How does an antibody grip a surface where acidic side chains crowd around small hydrophobic patches? Covering the patches can pay, but a carboxylate that loses its water needs a new polar partner. That is the problem at this helix-and-loop site on a predicted nucleotidyltransferase from Cyclobacteriaceae.

Target: MKTGLSKEVWNEITEVFEKFTKINQVILFGSRAMGNFREGSDIDLAVKGDHIVLKDLLDIEVALEDLELIYKIDLVDFNKINNPELQAHIDRVGMVVYSKKMNKIDTTSLKTS

Starting antibody Fv: VH: QVQLVQSGAEVKKPGASVKVSCKASGYTFTSYFLHWVRQAPGQGLEWMGWINPLNGETNYTQMFQGRVTMTRDTSISTAYMEVSRLRSDDTAVYYCARGPAEPGQRGGLGVWGKGTTVTVSS VL: QSALTQPPSASGSPGQSVTISCTGTSSDIGRFRSVSWYQQHPGKAPKLMIYEVSKRPSGVPDRFSGSKSGNTASLTVSGLQAEDEADYYCSSKVGRAVRVFGGGTKLTVL

In silico complex, binder last:
């Protein structure tokens, strides 16, 4: 996948989300999803899950920071997005990078509407 | 096999400079902060700072501001730490270190170089 | 004071348990996923024994355990063995990848 991030980096990020059972999916958006990123671009992630509250997001942010990656990782709760342009952007270009382990779906097919 | 391989021992006179290298392998060098930690003989570990290898940004402990310079060469996956105006109390083992050693480890320094002994004596 | 305080020494006999404390201010320890513990044998690099207060890396025996209460983190070494004789350091994260270490504790196995 042309996200500009190695499998090593993605494995570390997805292992964080595996520890948070409320999280069902994580969707990459922004420049890394569109393929127009720079080497140091942010990692923009939208999370979907069950009854996500602020403490859940804060705990995930601490866990991601503890990976010691040089990238800024921005999290949003998909169900609390109130910006229609952001929602449309994610719907159009979002890439599923993590699904809760049940029946994992090939994420390459989810790039477009 | 994430590895950090450091340069060999150095003997210096007071007032000189020393530059220690740390060559990384087994991972994407520019994706992770790299740390430097020193340890004087018979003393504890002292965090010196980190470097962001992608852009060269650094963050030093205040005690090392003005005398320590951390740099890197991304083409050979190597970080450097230089101490100028050496004093006898700069005699120490200097370590480079990285956060996680494997997926799932977080919040600690999991990968260490073997250390570089720098001796400052007149 | 930003330094973490550890006792300078601890000791125990083989098979016993020893607990090493690490005390800081609320800003050093109290925000609490970042405490780690390191073992260092003479002439060797430090080895990560505990991360995120209580988790063990692969290959670290389960007789090493970590905990915290208030501003104090603790490392407990149970079933003490001769090879556990080493220096032990705590560390806490105090900013973005910024760390502080305790002064170290020399553990002697009697």
């Amino acid at each position: 996948m042309k996200t500009g991030l190695s499998k090593e980096v993605w494995n570390e990020i997805t292992e964080v989300f595996e520890k948070f059972t409320k999280i069902n999916q994580v969707i990459l958006f922004g420049s890394r999803a569109m393929g127009n990123f720079r080497e140091g671009s942010d990692i923009d992630l939208a999370v979907k899950g069950d009854h996500i509250v602020l403490k859940d997001l804060l705990d995930i942010e601490v866990a991601l920071e503890d990976l010691e990656l040089i990238y800024k990782i921005d999290l949003v709760d998909f169900n609390k997005i109130n910006n229609p342009e952001l929602q449309a952007h994610i719907d159009r270009v979002g890439m599923v990078v993590y699904s809760k382990k049940m029946n994992k779906i090939d994420t390459t097919s989810l790039k477009t509407s | 096999q994430v590895q950090l391989v450091q340069s060999g021992a150095e003997v210096k006179k007071p007032g000189a400079s020393v530059k220690v290298s740390c060559k990384a392998s087994g991972y994407t060098f520019t994706s992770y902060f790299l740390h430097w930690v020193r340890q004087a003989p018979g003393q504890g570990l002292e965090w010196m700072g980190w470097i962001n290898p992608l852009n060269g940004e650094t963050n030093y402990t205040q005690m090392f501001q003005g005398r320590v310079t951390m740099t890197r060469d991304t083409s050979i996956s190597t970080a450097y730490m230089e101490v100028s105006r050496l004093r006898s109390d700069d005699t120490a083992v200097y370590y480079c270190a990285r956060g996680p050693a494997e997926p799932g480890q977080r919040g600690g320094l999991g990968v260490w170089g073997k250390g570089t002994t720098v001796t400052v004596s007149s | 004071q930003s330094a973490l305080t550890q006792p300078p020494s601890a000791s125990g006999s083989p098979g016993q348990s020893v607990t090493i404390s690490c005390t800081g201010t609320s800003s050093d320890i109290g925000r609490f996923r970042s405490v780690s513990w390191y073992q260092q044998h003479p002439g060797k690099a430090p080895k990560l024994m505990i991360y995120e207060v209580s988790k063990r890396p692969s290959g670290v025996p389960d007789r090493f355990s970590g905990s915290k209460s208030g501003n104090t983190a603790s490392l407990t070494v149970s079933g003490l063995q001769a090879e556990d004789e080493a220096d032990y350091y705590c560390s806490s994260k105090v900013g973005r990848a910024v760390r502080v270490f305790g002064g170290g504790t020399k553990l002697t196995v009697l």

All structures and binding outcomes here come from computation, not measurement. Binder residues are marked VH or VL and numbered sequentially along each chain; unmarked residues are the target's. Each variant is built on and compared with the baseline, the best design so far.

VL Arg96 hydrogen-bonds to the Ile70 backbone, VH Ser31 grazes Ile70, VH His35 grazes Glu68, and VH Gly104 has no regular partner. Does VH Ser31Leu + VH His35Thr + VH Gly104Ser + VL Arg96Gln weaken binding?

Prediction: Yes, greatly. No reliable pose emerges. Losing the arginine's hydrogen bond may contribute, but any of the four changes could be responsible.

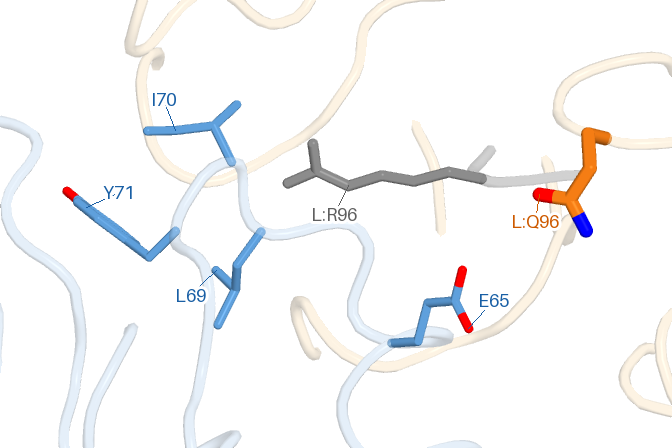
VL Arg96Gln is laid onto the baseline pose near Glu65, Leu69, Ile70 and Tyr71, with the old side chain gray, the new one orange and target residues blue. The close-ups each come from a single predicted structure, whose polar contacts are dashed; the description keeps to bonds found in a majority of the models.

VH Phe33 rests against Glu68, Leu69 and Ile70, while VH Arg106 touches Leu67 and sits near the similarly charged Lys19. Is VH Phe33Leu + VH Arg106Trp beneficial, detrimental or neutral?

Prediction: Detrimental. The tryptophan covers Val16, Lys19, Ala63 and Leu67, but the leucine holds only Glu68, through packing and a backbone hydrogen bond. VL Lys55 also approaches Lys19, so charge repulsion may simply have moved.

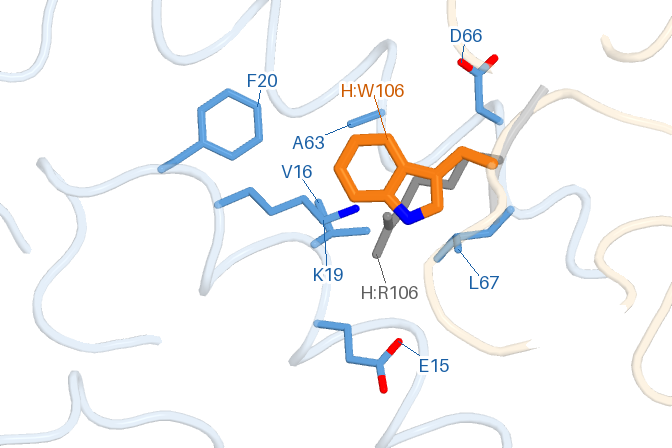
VH Arg106Trp is shown with Val16, Lys19, Ala63 and Leu67.

What is the verdict on VH Phe33Leu alone, replacing the ring that spans Glu68, Leu69 and Ile70?

Prediction: Detrimental. The leucine makes a backbone hydrogen bond with Glu68 but packs only against Ile70. VH Arg106 gains Ala63, and VL Lys55 again nears Lys19. In this setting, the ring's wider coverage probably serves the target loop better.

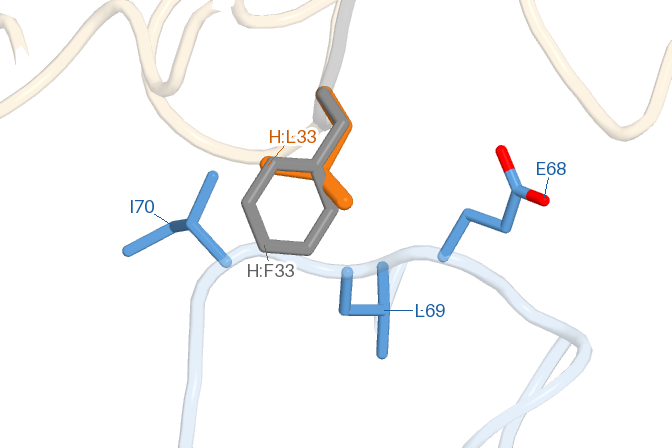
VH Phe33Leu is shown with Glu68, Leu69 and Ile70.

VH Phe33 covers that loop, and VH Asn52 joins it on Ile70. VH Gly104 lacks a steady contact, and VL Lys93 brushes Glu65 and Asp66. After VH Phe33Ile + VH Asn52Asp + VH Gly104His + VL Lys93Arg, does the antibody bind more or less avidly?

Prediction: Much less avidly, it seems. There is no dependable pose to inspect. Adding a carboxylate near an acidic surface is one possible cause among several.

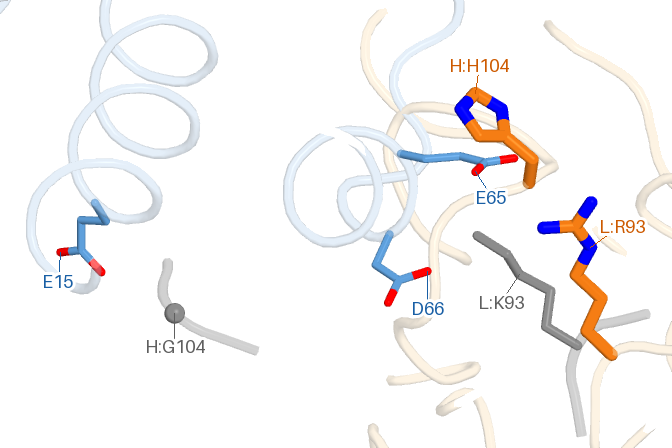
VL Lys93Arg and VH Gly104His are laid onto the baseline pose near Glu15, Glu65 and Asp66.

VL Arg99 forms a salt bridge with Glu68. Which binds more strongly, VL Arg99Tyr or the baseline?

Prediction: The variant appears stronger and becomes the baseline. The tyrosine hydrogen-bonds to Glu68 and lies against it, while VL Phe32 gains packing with Phe20, Asp59 and Ala63. The benefit may come partly from how that neighboring loop settles.

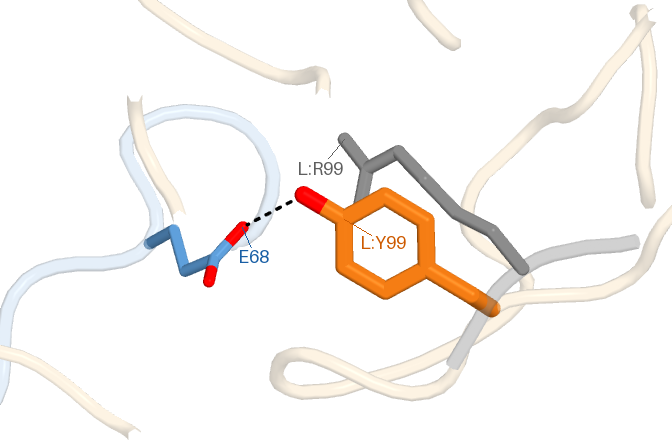
VL Arg99Tyr is shown with Glu68.

VH Phe33 now touches Glu68 and Ile70, and VH Arg106 pairs with Glu15 while resting on Leu67. VH Pro100 and VL Arg31 have no lasting contacts. Does VH Phe33Leu + VH Pro100Met + VH Arg106Trp + VL Arg31Gln weaken binding?

Prediction: No, it strengthens it, and all four changes carry forward. The tryptophan spreads across Glu15, Val16, Lys19, Ala63, Asp66 and Leu67. The leucine keeps both packing partners and bonds to the Glu68 backbone, while the methionine and glutamine find no steady partner.

The pose shifts: VL Phe32 loses its recent contacts, VH Thr28 and VH Tyr32 reach Glu8, and VH Ser31 pairs backbones with Ile70. The leucine and tryptophan fare worse as a pair on the starting design, so their value apparently depends on the surrounding sequence. No single change can take the credit.

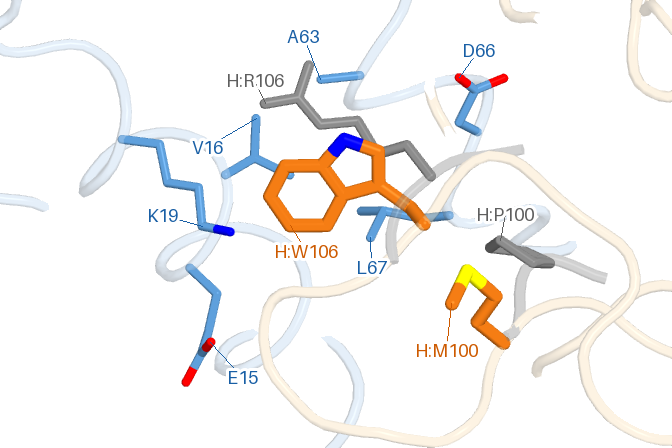
VH Arg106Trp and VH Pro100Met are shown with Glu15, Val16, Lys19, Ala63, Asp66 and Leu67, the old binder laid onto the new pose.

VH Asn52 lies against Ile70. Which label fits VH Asn52Tyr: beneficial, detrimental or neutral?

Prediction: Strongly detrimental. The variant cannot be placed with confidence. A plausible reading is that the space beside Ile70 cannot take a large ring.

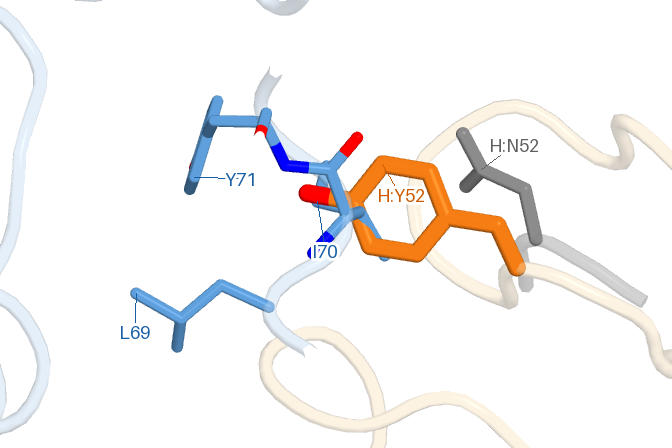
VH Asn52Tyr is laid onto the baseline pose near Leu69, Ile70 and Tyr71.

VH Gly107 only skims Asp66. What is the verdict on VH Gly107Ser?

Prediction: Detrimental, by a wide margin. Serine skims Asp66 too, and VL Ala97 gains contact with Glu68, so the contacts do not explain the loss. The loop may need glycine's small size or backbone freedom.

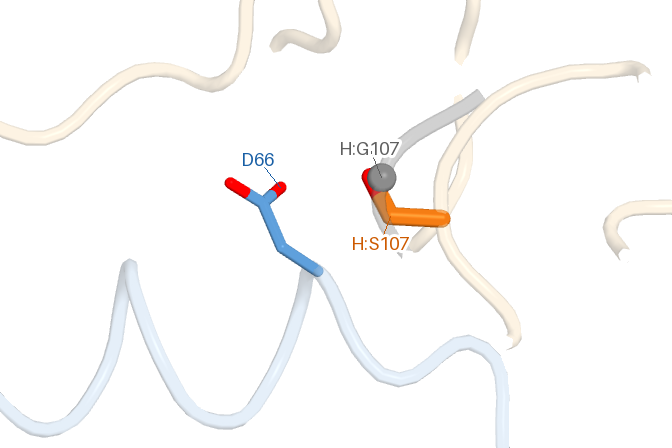
VH Gly107Ser is shown with Asp66, the old binder laid onto the new pose.

VH Thr28 hydrogen-bonds to Glu8, VH Trp106 covers the patch around Val16 and Leu67, VL Ser34 grazes Asp66, and VL Lys93 forms salt bridges with Asp66 and Glu68. After VH Thr28Lys + VH Trp106Ile + VL Ser34Tyr + VL Lys93Arg, is binding more or less avid?

Prediction: Far less avid, it seems. VH Lys28 gives up the Glu8 bond, and the isoleucine retains only Ala63, Asp66 and Leu67. The tyrosine meets Ala63 and Asp66, the arginine keeps both bridges and bonds to the Glu65 backbone, and VL Glu52 pairs with Lys19. The VH losses may outweigh these VL gains.

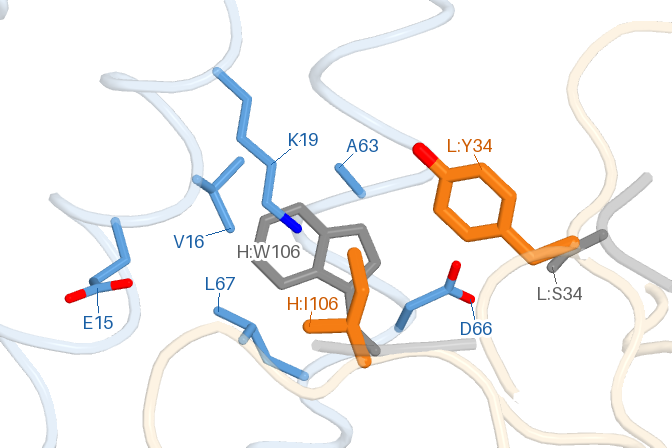
VH Trp106Ile and VL Ser34Tyr are shown with Val16, Lys19, Ala63, Asp66 and Leu67.

VH Leu33 touches Glu68 and Ile70 and bonds to the Glu68 backbone, while VH Gly107 just reaches Asp66. Which binds more strongly, VH Leu33Met + VH Gly107Ala or the baseline?

Prediction: The baseline, by far. Methionine keeps the backbone bond and Ile70 but loses the Glu68 packing, and alanine presses on Asp66. Given the serine result, losing glycine is a likely cause, though it is not isolated here.

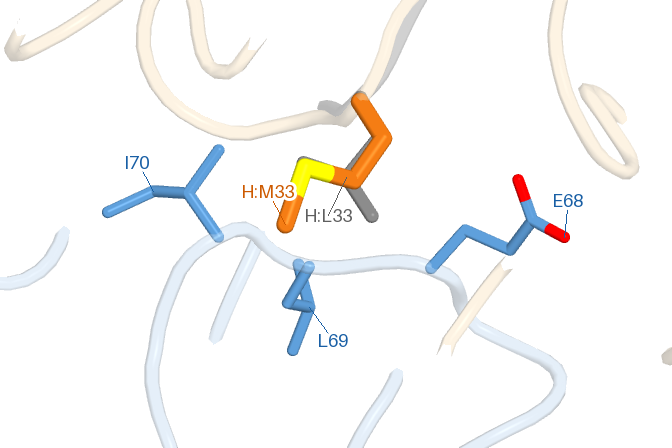
VH Leu33Met is shown with Glu68, Leu69 and Ile70.

VH Ser31 pairs backbones with Ile70, and VL Tyr99 holds Glu68 by packing and a hydrogen bond. Does VH Ser31Asn + VL Tyr99Lys weaken binding?

Prediction: No, it strengthens it, and both changes enter the baseline. Asparagine keeps the backbone bond, hydrogen-bonds to Glu8 and touches Val9. Lysine forms a salt bridge with Glu68, as VL Lys93 trades Glu68 for Glu65. VH His35 adds packing against Glu68, and VL Phe32 against Val62. Better pairing of the target's acids may explain the joint gain.

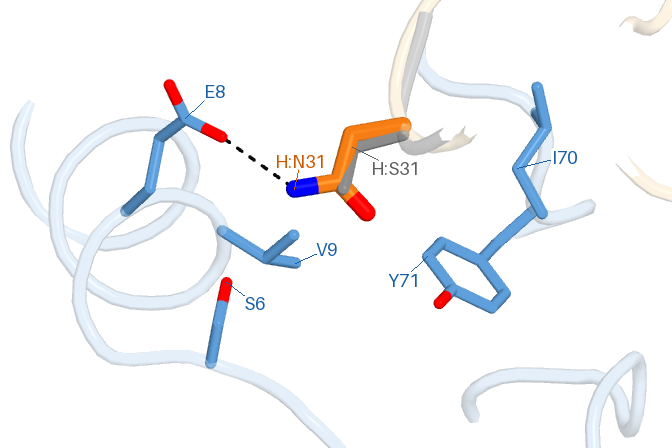
VH Ser31Asn is shown with Glu8, Val9 and Ile70.

VH Asn31 engages Glu8, Val9 and Ile70, and VH Leu54 rests on Glu39 and Ile70. VH Gly107 grazes Asp66, to which VL Ser34 now hydrogen-bonds. Is VH Asn31His + VH Leu54Ile + VH Gly107Asp + VL Ser34Met beneficial, detrimental or neutral?

Prediction: Severely detrimental. Isoleucine keeps leucine's contacts, but Glu8 loses its partners at VH positions 28, 31 and 32. Asp66 gets methionine packing in place of a hydrogen bond, and a negative neighbor in VH Asp107. These probably cost more than VL Arg33 recovers through a new bridge to Glu65.

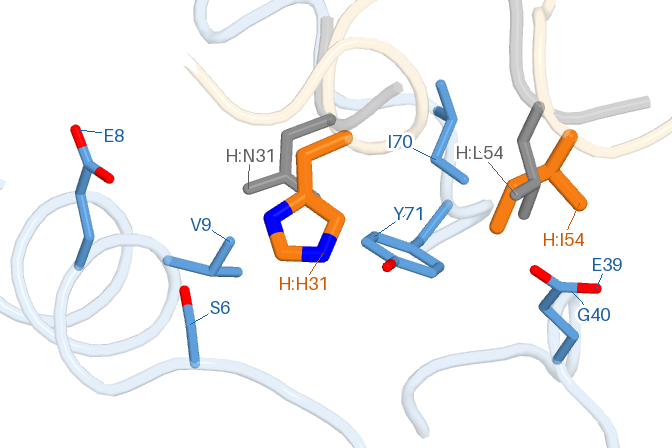
VH Asn31His and VH Leu54Ile are shown with Glu8, Val9, Glu39 and Ile70.

VH Tyr27 makes only glancing contact with Glu8. What is the verdict on VH Tyr27Phe?

Prediction: Neutral, and the baseline keeps its tyrosine. Phenylalanine makes the same faint contact, suggesting that the hydroxyl adds little.

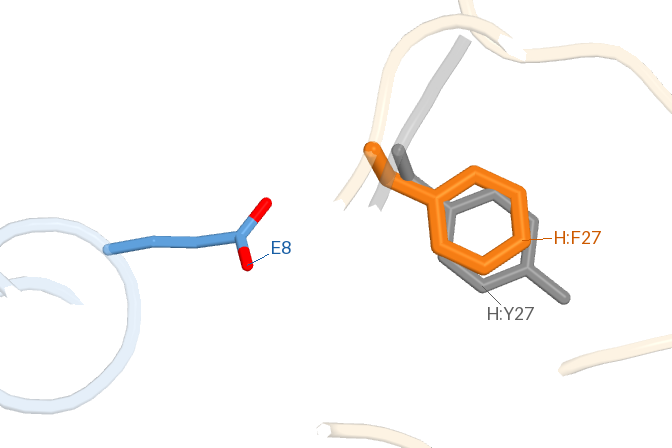
VH Tyr27Phe is shown with Glu8.

VH Gly104 brushes Glu15 and Lys19, and VL Ser34 hydrogen-bonds to Asp66. After VH Gly104Pro + VL Ser34Pro, does the antibody bind more or less avidly?

Prediction: Much less avidly, it seems, with no trustworthy pose. Proline restricts the backbone and cannot donate a hydrogen bond, so either change could disturb its loop.

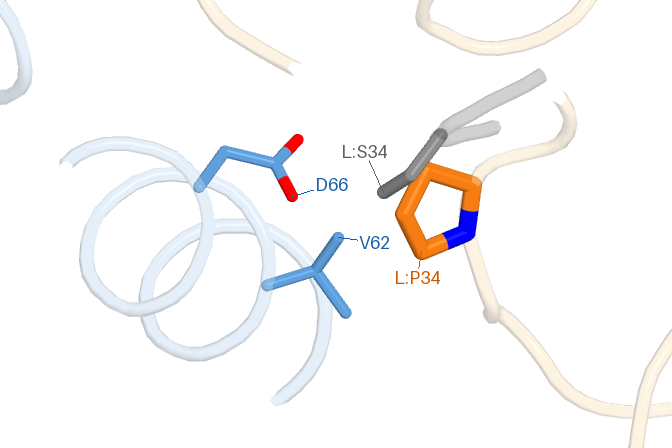
VL Ser34Pro is shown with Val62 and Asp66.

VH Leu109 scarcely reaches Glu68. Which binds more strongly, VH Leu109Asp or the baseline?

Prediction: The baseline, by a large margin. The aspartate finds no steady partner. VL Lys93 regains Glu68, but packing disappears between VH Tyr32 and Glu8, VH Trp106 and Glu15, and VL Phe32 and Val62. Such scattered losses suggest that leucine supports the binding loops from behind.

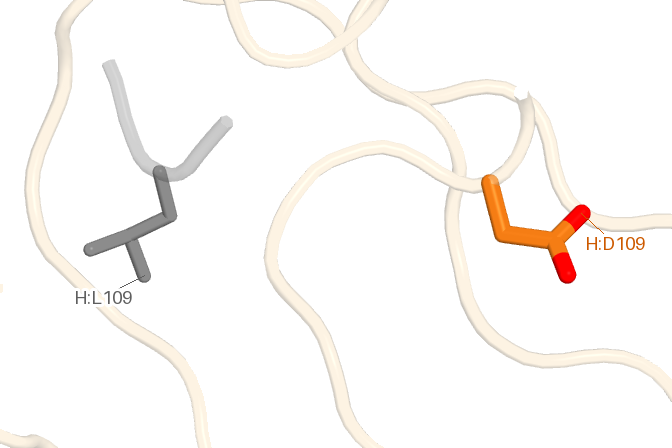
VH Leu109Asp is shown with the old binder laid onto the new pose and no target residue near enough to draw.

The best design overall carries VH Ser31Asn + VH Phe33Leu + VH Pro100Met + VH Arg106Trp + VL Arg31Gln + VL Arg99Lys. It is predicted to bind far better than the start, with a confidently modelled interface.

Final design: VH: QVQLVQSGAEVKKPGASVKVSCKASGYTFTNYLLHWVRQAPGQGLEWMGWINPLNGETNYTQMFQGRVTMTRDTSISTAYMEVSRLRSDDTAVYYCARGMAEPGQWGGLGVWGKGTTVTVSS VL: QSALTQPPSASGSPGQSVTISCTGTSSDIGQFRSVSWYQQHPGKAPKLMIYEVSKRPSGVPDRFSGSKSGNTASLTVSGLQAEDEADYYCSSKVGRAVKVFGGGTKLTVL

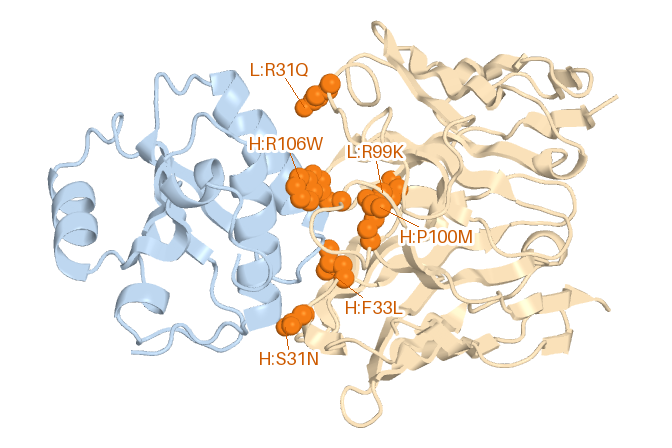
The final complex has the target pale blue, the binder pale orange and the side chains that differ from the start as orange spheres.

What does this target want? The predictions favor hydrogen-bond donors and positive charges facing its acids: VH Thr28 and VH Asn31 at Glu8, VH Tyr32 at Glu12, VL Ser34 at Asp66, VL Lys93 at Glu65 and Asp66, and VH His35 and VL Lys99 at Glu68. They favor backbone bonds to the loop from Glu68 to Ile70, supplied by VH Asn31, VH Leu33 and VL Arg96, with compact VH Asn52 and hydrophobic VH Leu54 against Ile70. A broad aromatic ring at VH 106 covers the patch around Val16, Ala63 and Leu67, although it and VH Leu33 come out ahead only alongside other changes.

The predictions argue against replacing VH Gly107, putting a bulky ring at VH 52 or placing an acid at VH 109. Less conclusively, because other changes accompany them, they also disfavor shrinking VH Trp106 and replacing VL Ser34 or VH Gly104.